A binder for this site on a metal-dependent transcriptional regulator from Victivallis has to satisfy two kinds of chemistry at once. The surface is mostly loops, where leucine, methionine and proline lie among charged and polar side chains that are costly to take out of water.

The target's sequence is: MSNEPMSSHMEDYLETIALLIEEHGHAHARDVAWRLNVKMPSVTSALKQLAARGCLDYEPNMPVLLTPLGRRLAEDVLKKHRILRHFFQNILLLPPGAANRLACRIEHEVDERAVQAVRTLTLAIESRPDCAALRHYLHETLSGTQSVPDKTIVNSETGV

The starting design is a 79-residue minibinder: MSERERYREFFKRAARKYAERVAAAQGLEVKPSEELEEFIRRGAEGGLELYFAGRLDEFESYLTELISRPSFRFLLRRR

The predicted pose of the binder on its target:
Amino acid sequence: MSNEPMSSHMEDYLETIALLIEEHGHAHARDVAWRLNVKMPSVTSALKQLAARGCLDYEPNMPVLLTPLGRRLAEDVLKKHRILRHFFQNILLLPPGAANRLACRIEHEVDERAVQAVRTLTLAIESRPDCAALRHYLHETLSGTQSVPDKTIVNSETGV
Amino acid sequence: MSERERYREFFKRAARKYAERVAAAQGLEVKPSEELEEFIRRGAEGGLELYFAGRLDEFESYLTELISRPSFRFLLRRR
Repeated sequence: MSNEPMSSHMEDYLETIALLIEEHGHAHARDVAWRLNVKMPSVTSALKQLAARGCLDYEPNMPVLLTPLGRRLAEDVLKKHRILRHFFQNILLLPPGAANRLACRIEHEVDERAVQAVRTLTLAIESRPDCAALRHYLHETLSGTQSVPDKTIVNSETGV
Repeated sequence: MSERERYREFFKRAARKYAERVAAAQGLEVKPSEELEEFIRRGAEGGLELYFAGRLDEFESYLTELISRPSFRFLLRRR
């Protein structure tokens, strides 16, 4: 019972619950179903399993409450997610939804060393003075419109 | 029963479970007492306020602070 490892499936549920709480201050089973695009019976089953493991308190039609254990486990799962999401969104300038989906998809493939390297790169680009030109270049190039006057106005060249 | 009363009863159960988990983690137990009923009542009040304020993520911290108050020093007891 307490010695069984948490499955990646259950970790996805914990991660989703923690994100919903971060974004909205609470989470309901139907919100989890919408976020994960799964049917309510699957959500209910997962929530009951997490409750039996002491990770949360769940009752039908009530908000989901993380226990101290559940919060700790969710935070461990969220570490990788936040580092990757931040990189995609703030360095690569992807839309927030796309950044979140990519982080969810690859966090299971990225080991701790790689995640920490991404974190280090992100911090360097954001904060080091000697990265200011790079930061400006990425912003202009990846966002596409905002900071660079378009000096190349296309003229009707040469009547082709 | 009103929606607010349903949530209050839920938060009473959640506050009781919280006290029981804290006790179990310390090898202690929660005994029936006026302290326990007051903890549950105040825990539920806090949960209800936090939920409708959109701050339910603060509920565990609220209960942690609440259970540490001198009013509740005898809430947890050895078997």

All structures here come from models, and every effect on binding is computed from them rather than measured.

At the start, the binder's first helix lays Tyr7, Phe10 and Phe11 over a patch formed by target Met62, Pro63 and Leu65, while its Arg13 and Arg21 pair with target Glu59 and Asp57. The second and third helices reach target residues including His26, Pro68 and Arg71.

Problem: How would you characterise the impact of E60S on the bound state?

Solution: The bound state is predicted to be stabilised. Binder Glu60, in the third helix, rests against target Pro68 and forms a salt bridge with Arg71. Serine keeps only the proline contact, while the backbone of binder Asp57 switches its hydrogen bond from target Gly25 to Arg71. The salt bridge seems dispensable, and this candidate becomes the current lead.

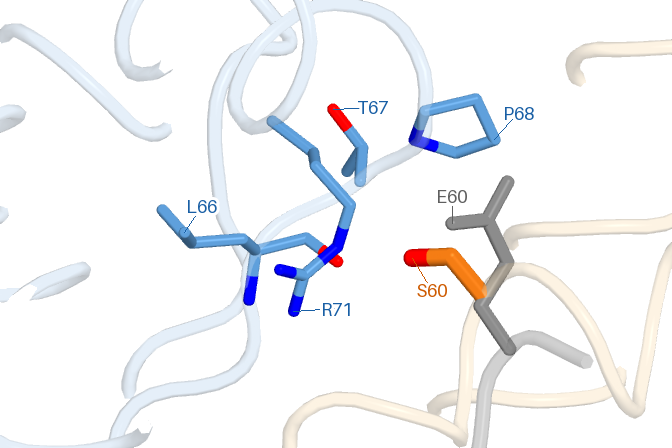
E60S beside target Pro68 and Arg71, with the old side chain gray, the new one orange and target residues blue. Here and below, any dashes link polar atoms that lie close in one sampled model; some don't hold up in repeat predictions, and the text doesn't count them.

Problem: What's the verdict on R21V, A53E and S71T together?

Solution: Unfavourable, with much weaker predicted binding. Valine cannot keep binder Arg21's salt bridge to target Asp57, although binder Lys17 steps in. Positions 53, in the second helix, and 71, in a loop, make no lasting target contact before or after. The lost arginine is the likely cause, but this candidate doesn't isolate it.

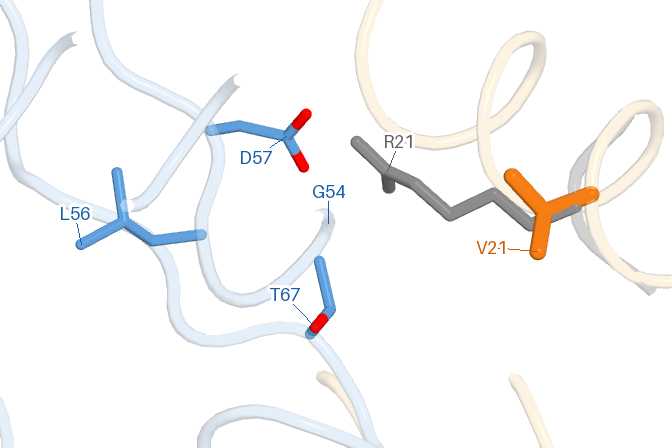
R21V near target Asp57 and Thr67.

Problem: What does A14Q do to the interaction with the target?

Solution: It loosens the modelled interaction. Binder Ala14, in the first helix, only grazes target Asp57 and Leu65. Glutamine presses against both, but binder Phe11 loses its hold on Leu65. A long polar side chain may crowd this spot.

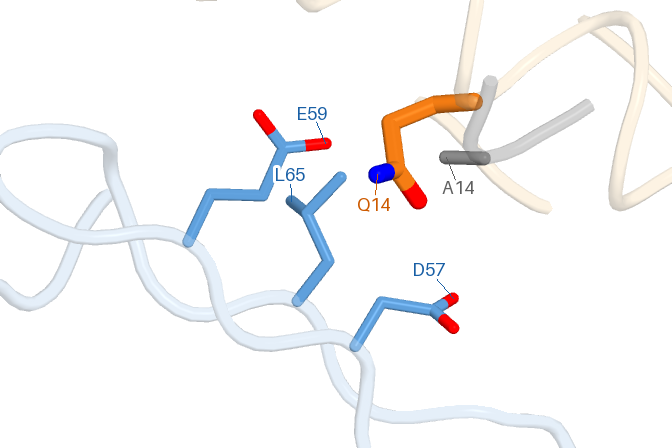
A14Q with target Asp57, Glu59 and Leu65.

Problem: How does F11W alter the way the binder recognises the target?

Solution: Predicted recognition worsens. Tryptophan meets target Leu65 just as phenylalanine does. Binder Lys17 gains a salt bridge to target Glu59, but binder Leu56 leaves target Pro63 and the backbone hydrogen bond to target Arg71 goes. The larger ring may nudge the third helix out of place.

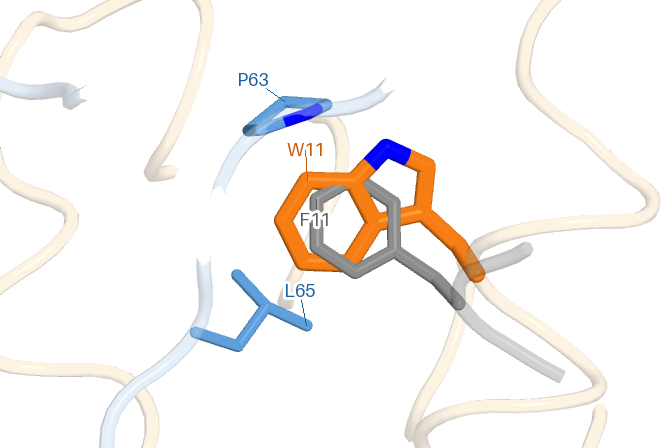
F11W beside target Pro63 and Leu65.

Problem: Does R21N damage binding to the target?

Solution: It does; predicted binding suffers badly. Short, neutral asparagine loses the salt bridge to target Asp57, and binder Lys17 again takes over without rescuing the result. This mutation stands alone, so it suggests that Arg21's charge and reach matter.

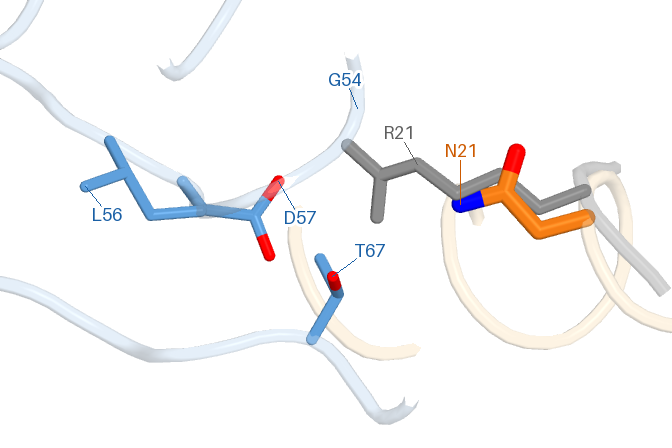
R21N near target Asp57 and Thr67.

Problem: I only have budget for candidates that improve binding. Does K17N qualify?

Solution: It doesn't; computed binding is about flat. In the current lead, Lys17 on the first helix only brushes target Asp57. Asparagine hydrogen-bonds to that aspartate, and binder Arg6 settles against target Met62, yet the added contacts bring no clear benefit.

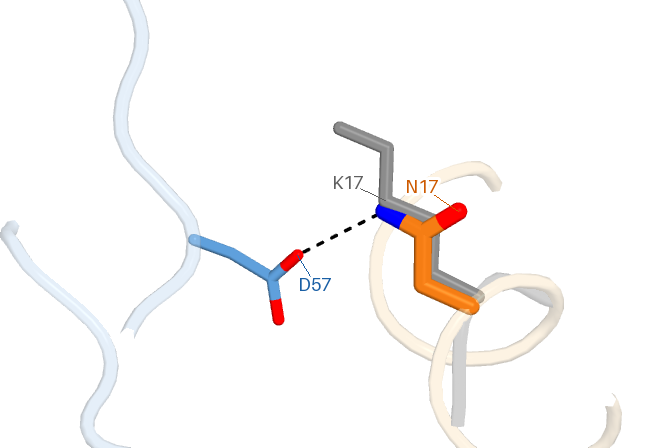
K17N beside target Asp57.

Problem: What happens to the bound state with A14V, L63M and F74D?

Solution: The model finds it stabilised. Binder Val14 fits against target Asp57 and Leu65, which alanine hardly reaches, and unlike glutamine it leaves Phe11's contact intact. Positions 63, in the third helix, and 74, in a loop, stay off the interface. A compact nonpolar group filling a gap is a plausible explanation, though the three effects can't be separated. All three mutations join E60S in the current lead.

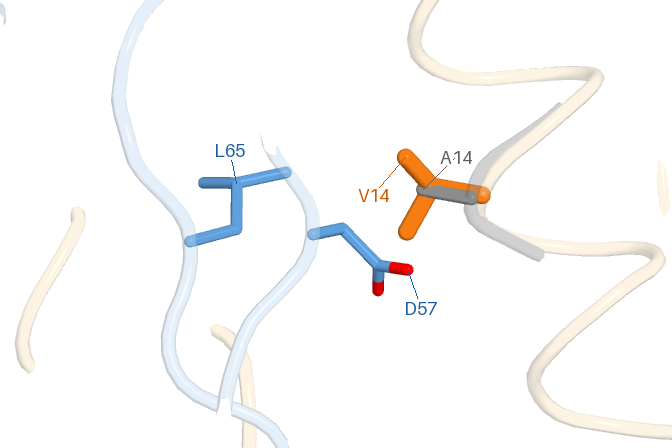
A14V with target Asp57 and Leu65.

Problem: What's the verdict on D57N?

Solution: Neutral, with predicted binding essentially unchanged. The binder's own Asp57, in the third helix, skims target Ile21, Glu22 and Arg71. Asparagine skims only Ile21, while binder Tyr51 gains contact with target His28. This peripheral charge appears to matter little, and the aspartate stays.

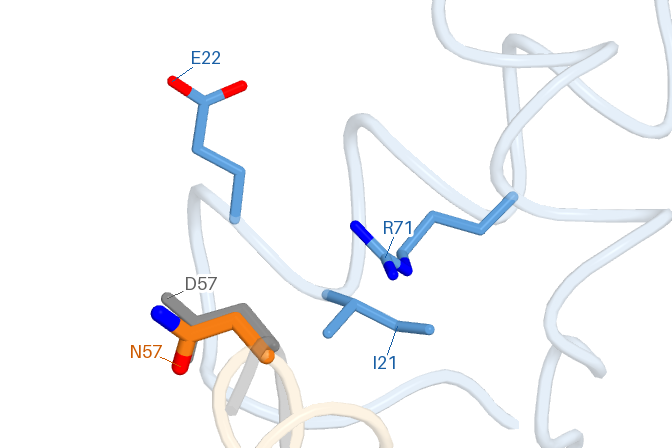
D57N near target Ile21, Glu22 and Arg71.

Problem: What do R6K, F11Y and R21S do to the interaction?

Solution: They are predicted to loosen it greatly. Among these first-helix residues, Lys6 keeps arginine's glancing touch on target Met62, and Tyr11 still lies against target Leu65. Ser21 loses the salt bridge to target Asp57. That fits the other Arg21 replacements, although the accompanying mutations may contribute.

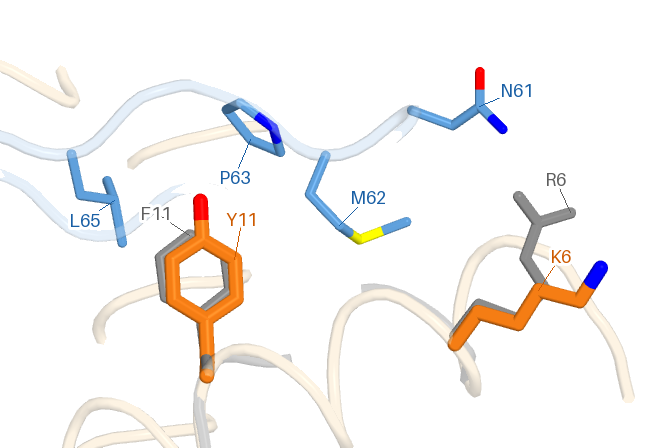
F11Y and R6K with target Met62, Pro63 and Leu65.

Problem: How do R6F, K17E and Y18Q alter recognition of the target?

Solution: Modelled recognition worsens sharply. In the current lead, Arg6 and Lys17 lightly touch target Met62 and Asp57, and Tyr18, also on the first helix, leans on target Pro68. The candidate can't be placed reliably, so its contacts are unknown. Glu17 might repel the target's aspartate, and losing the tyrosine ring might uncover the proline.

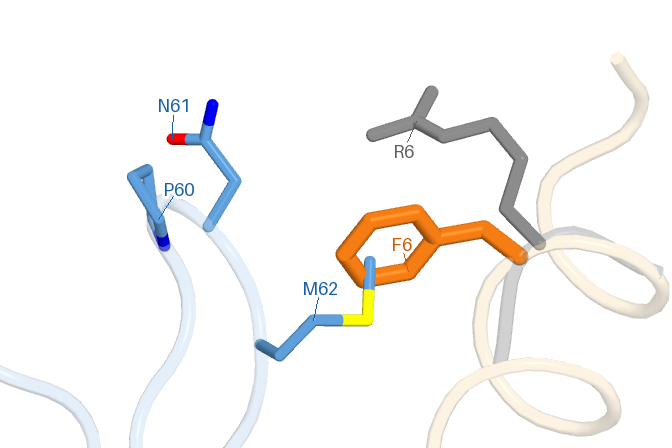
R6F, laid onto the current lead's pose, near target Pro60, Asn61 and Met62.

Problem: Does T64M damage binding?

Solution: It doesn't; predicted binding improves. Binder Thr64, in the third helix, has no consistent partner on the target. Methionine reaches target Pro68, and binder Ser60 renews its contact there too. A longer, flexible nonpolar chain probably helps cover the proline ring. T64M is carried into the current lead.

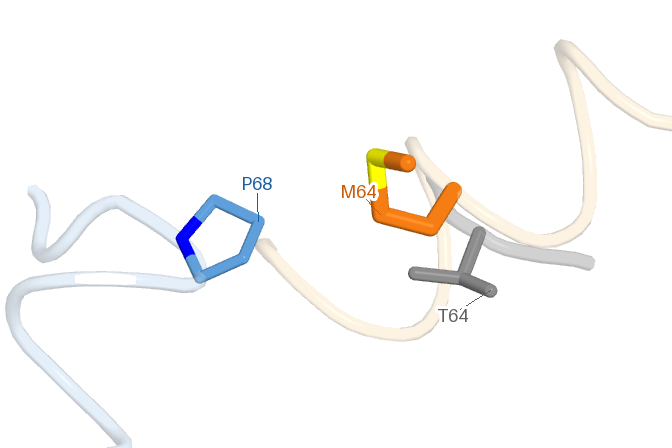
T64M beside target Pro68.

Problem: If only improved binding earns a place in the budget, does the combination of R6E, F10V and S60Q qualify?

Solution: It doesn't; expected binding falls steeply. Binder Phe10 spans target Glu59, Met62, Pro63 and Leu65 in the current lead, while Arg6 grazes target Met62 and Ser60 meets target Pro68. No trustworthy bound arrangement emerges for the candidate. Removing the central aromatic ring is the natural suspect, but the other mutations can't be cleared.

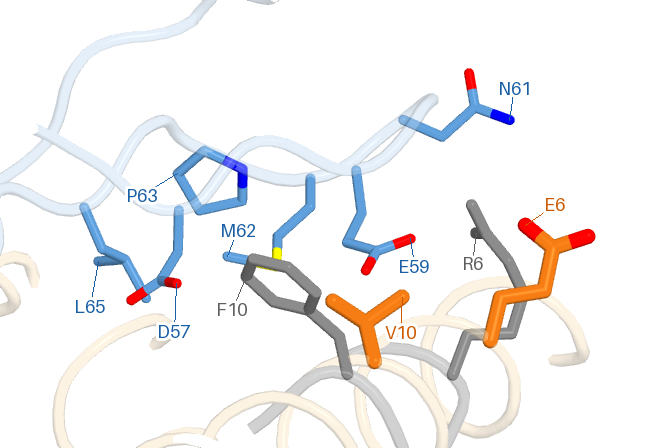
F10V and R6E with target Glu59, Met62, Pro63 and Leu65.

Problem: How would you describe the effect of L56F on the bound state?

Solution: It is strongly destabilised in the prediction. Binder Leu56, in the third helix, nestles against target His26 and Leu65 and makes a backbone hydrogen bond with Gly25. Phenylalanine keeps that bond and the Leu65 contact but trades packing against His26 for Gly25. Although the binder regains its backbone bond to target Arg71, the rigid ring may be too bulky here.

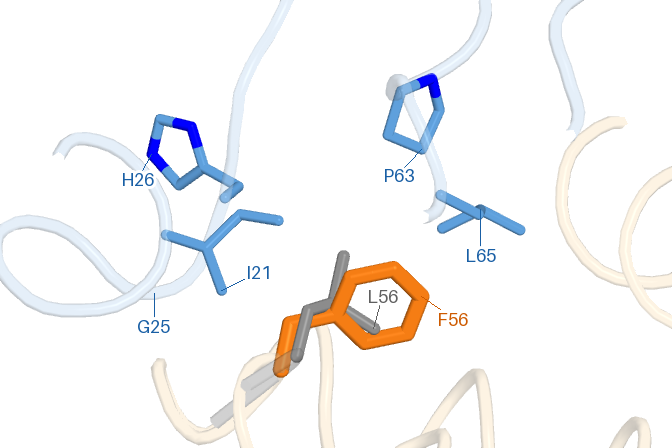
L56F among target Gly25, His26 and Leu65.

Problem: What's the verdict on V22Y?

Solution: Neutral; computed binding is about the same. Neither valine nor tyrosine at this first-helix position engages the target, despite sitting next to binder Arg21. The current lead keeps valine.

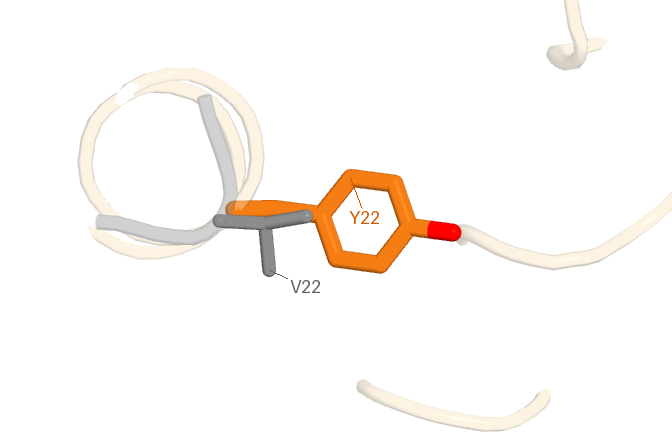
V22Y, with no target residue close enough to be drawn.

Problem: What does L56Q do to the interaction?

Solution: Nothing notable; the modelled interaction holds. Glutamine preserves leucine's contacts with target Gly25, His26 and Leu65, adds one with Ile21 and hydrogen-bonds to the backbone of target Val64. Set beside phenylalanine, this suggests that shape and flexibility count for more here than greasiness. With no clear gain, Leu56 stays.

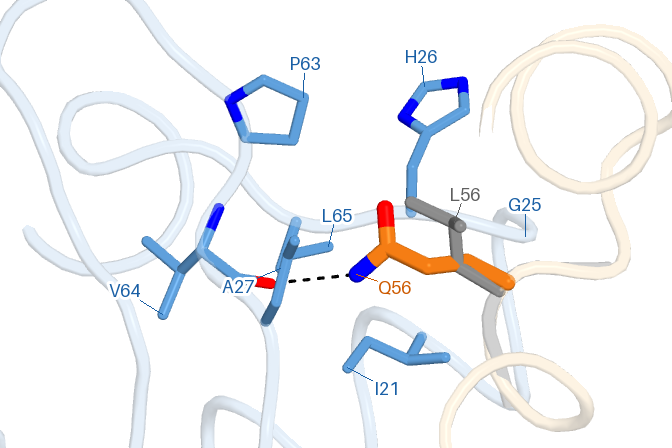
L56Q among target Ile21, Gly25, His26, Val64 and Leu65.

Problem: How does Y7Q alter recognition?

Solution: Predicted recognition is largely unchanged. Binder Tyr7 covers target Met62 and Pro63, whereas glutamine keeps only Met62. Binder Leu56 picks up Pro63 and the backbone of binder Asp57 bonds to target Arg71, which may compensate. The mutation isn't kept.

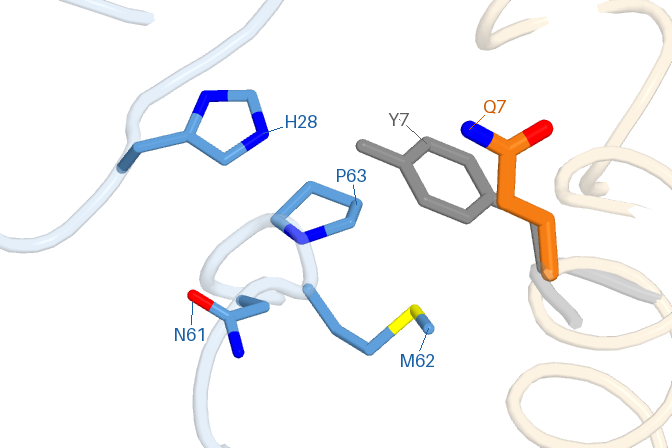
Y7Q near target Met62 and Pro63.

The best design overall carries A14V, E60S, L63M, T64M and F74D. It has a confidently modelled interface and is predicted to bind far better than the start.

Its sequence is: MSERERYREFFKRVARKYAERVAAAQGLEVKPSEELEEFIRRGAEGGLELYFAGRLDEFSSYMMELISRPSFRDLLRRR

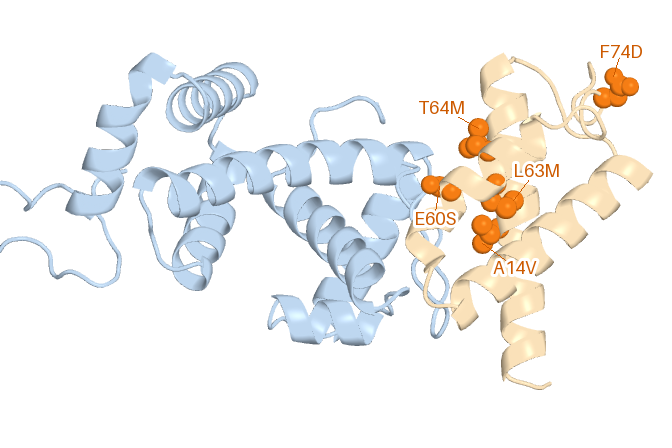
The final complex, with the target pale blue, the binder pale orange and side chains that differ from the start as orange spheres.

The predictions favour a binder that covers target Met62, Pro63 and Leu65 with closely fitting nonpolar groups: aromatic Phe10 at the centre, phenylalanine rather than tryptophan at 11, and probably compact valine rather than glutamine at 14. Beside that patch, binder Arg13 pairs with target Glu59 and Arg21 with target Asp57. Every candidate lacking Arg21 fares far worse, even when a nearby lysine takes over its partner.

Around target Gly25 and His26, where binder Tyr51 also sits, the models accept leucine or glutamine at binder position 56. Around target Pro68, they favour small Ser60 and long, nonpolar Met64 alongside Tyr18, with binder Ser61 hydrogen-bonding to target Arg71. The changes they discourage are removing Arg21, putting bulkier rings at 11 or 56, placing a long polar chain at 14 and, less certainly, stripping the rings from 10 or 18.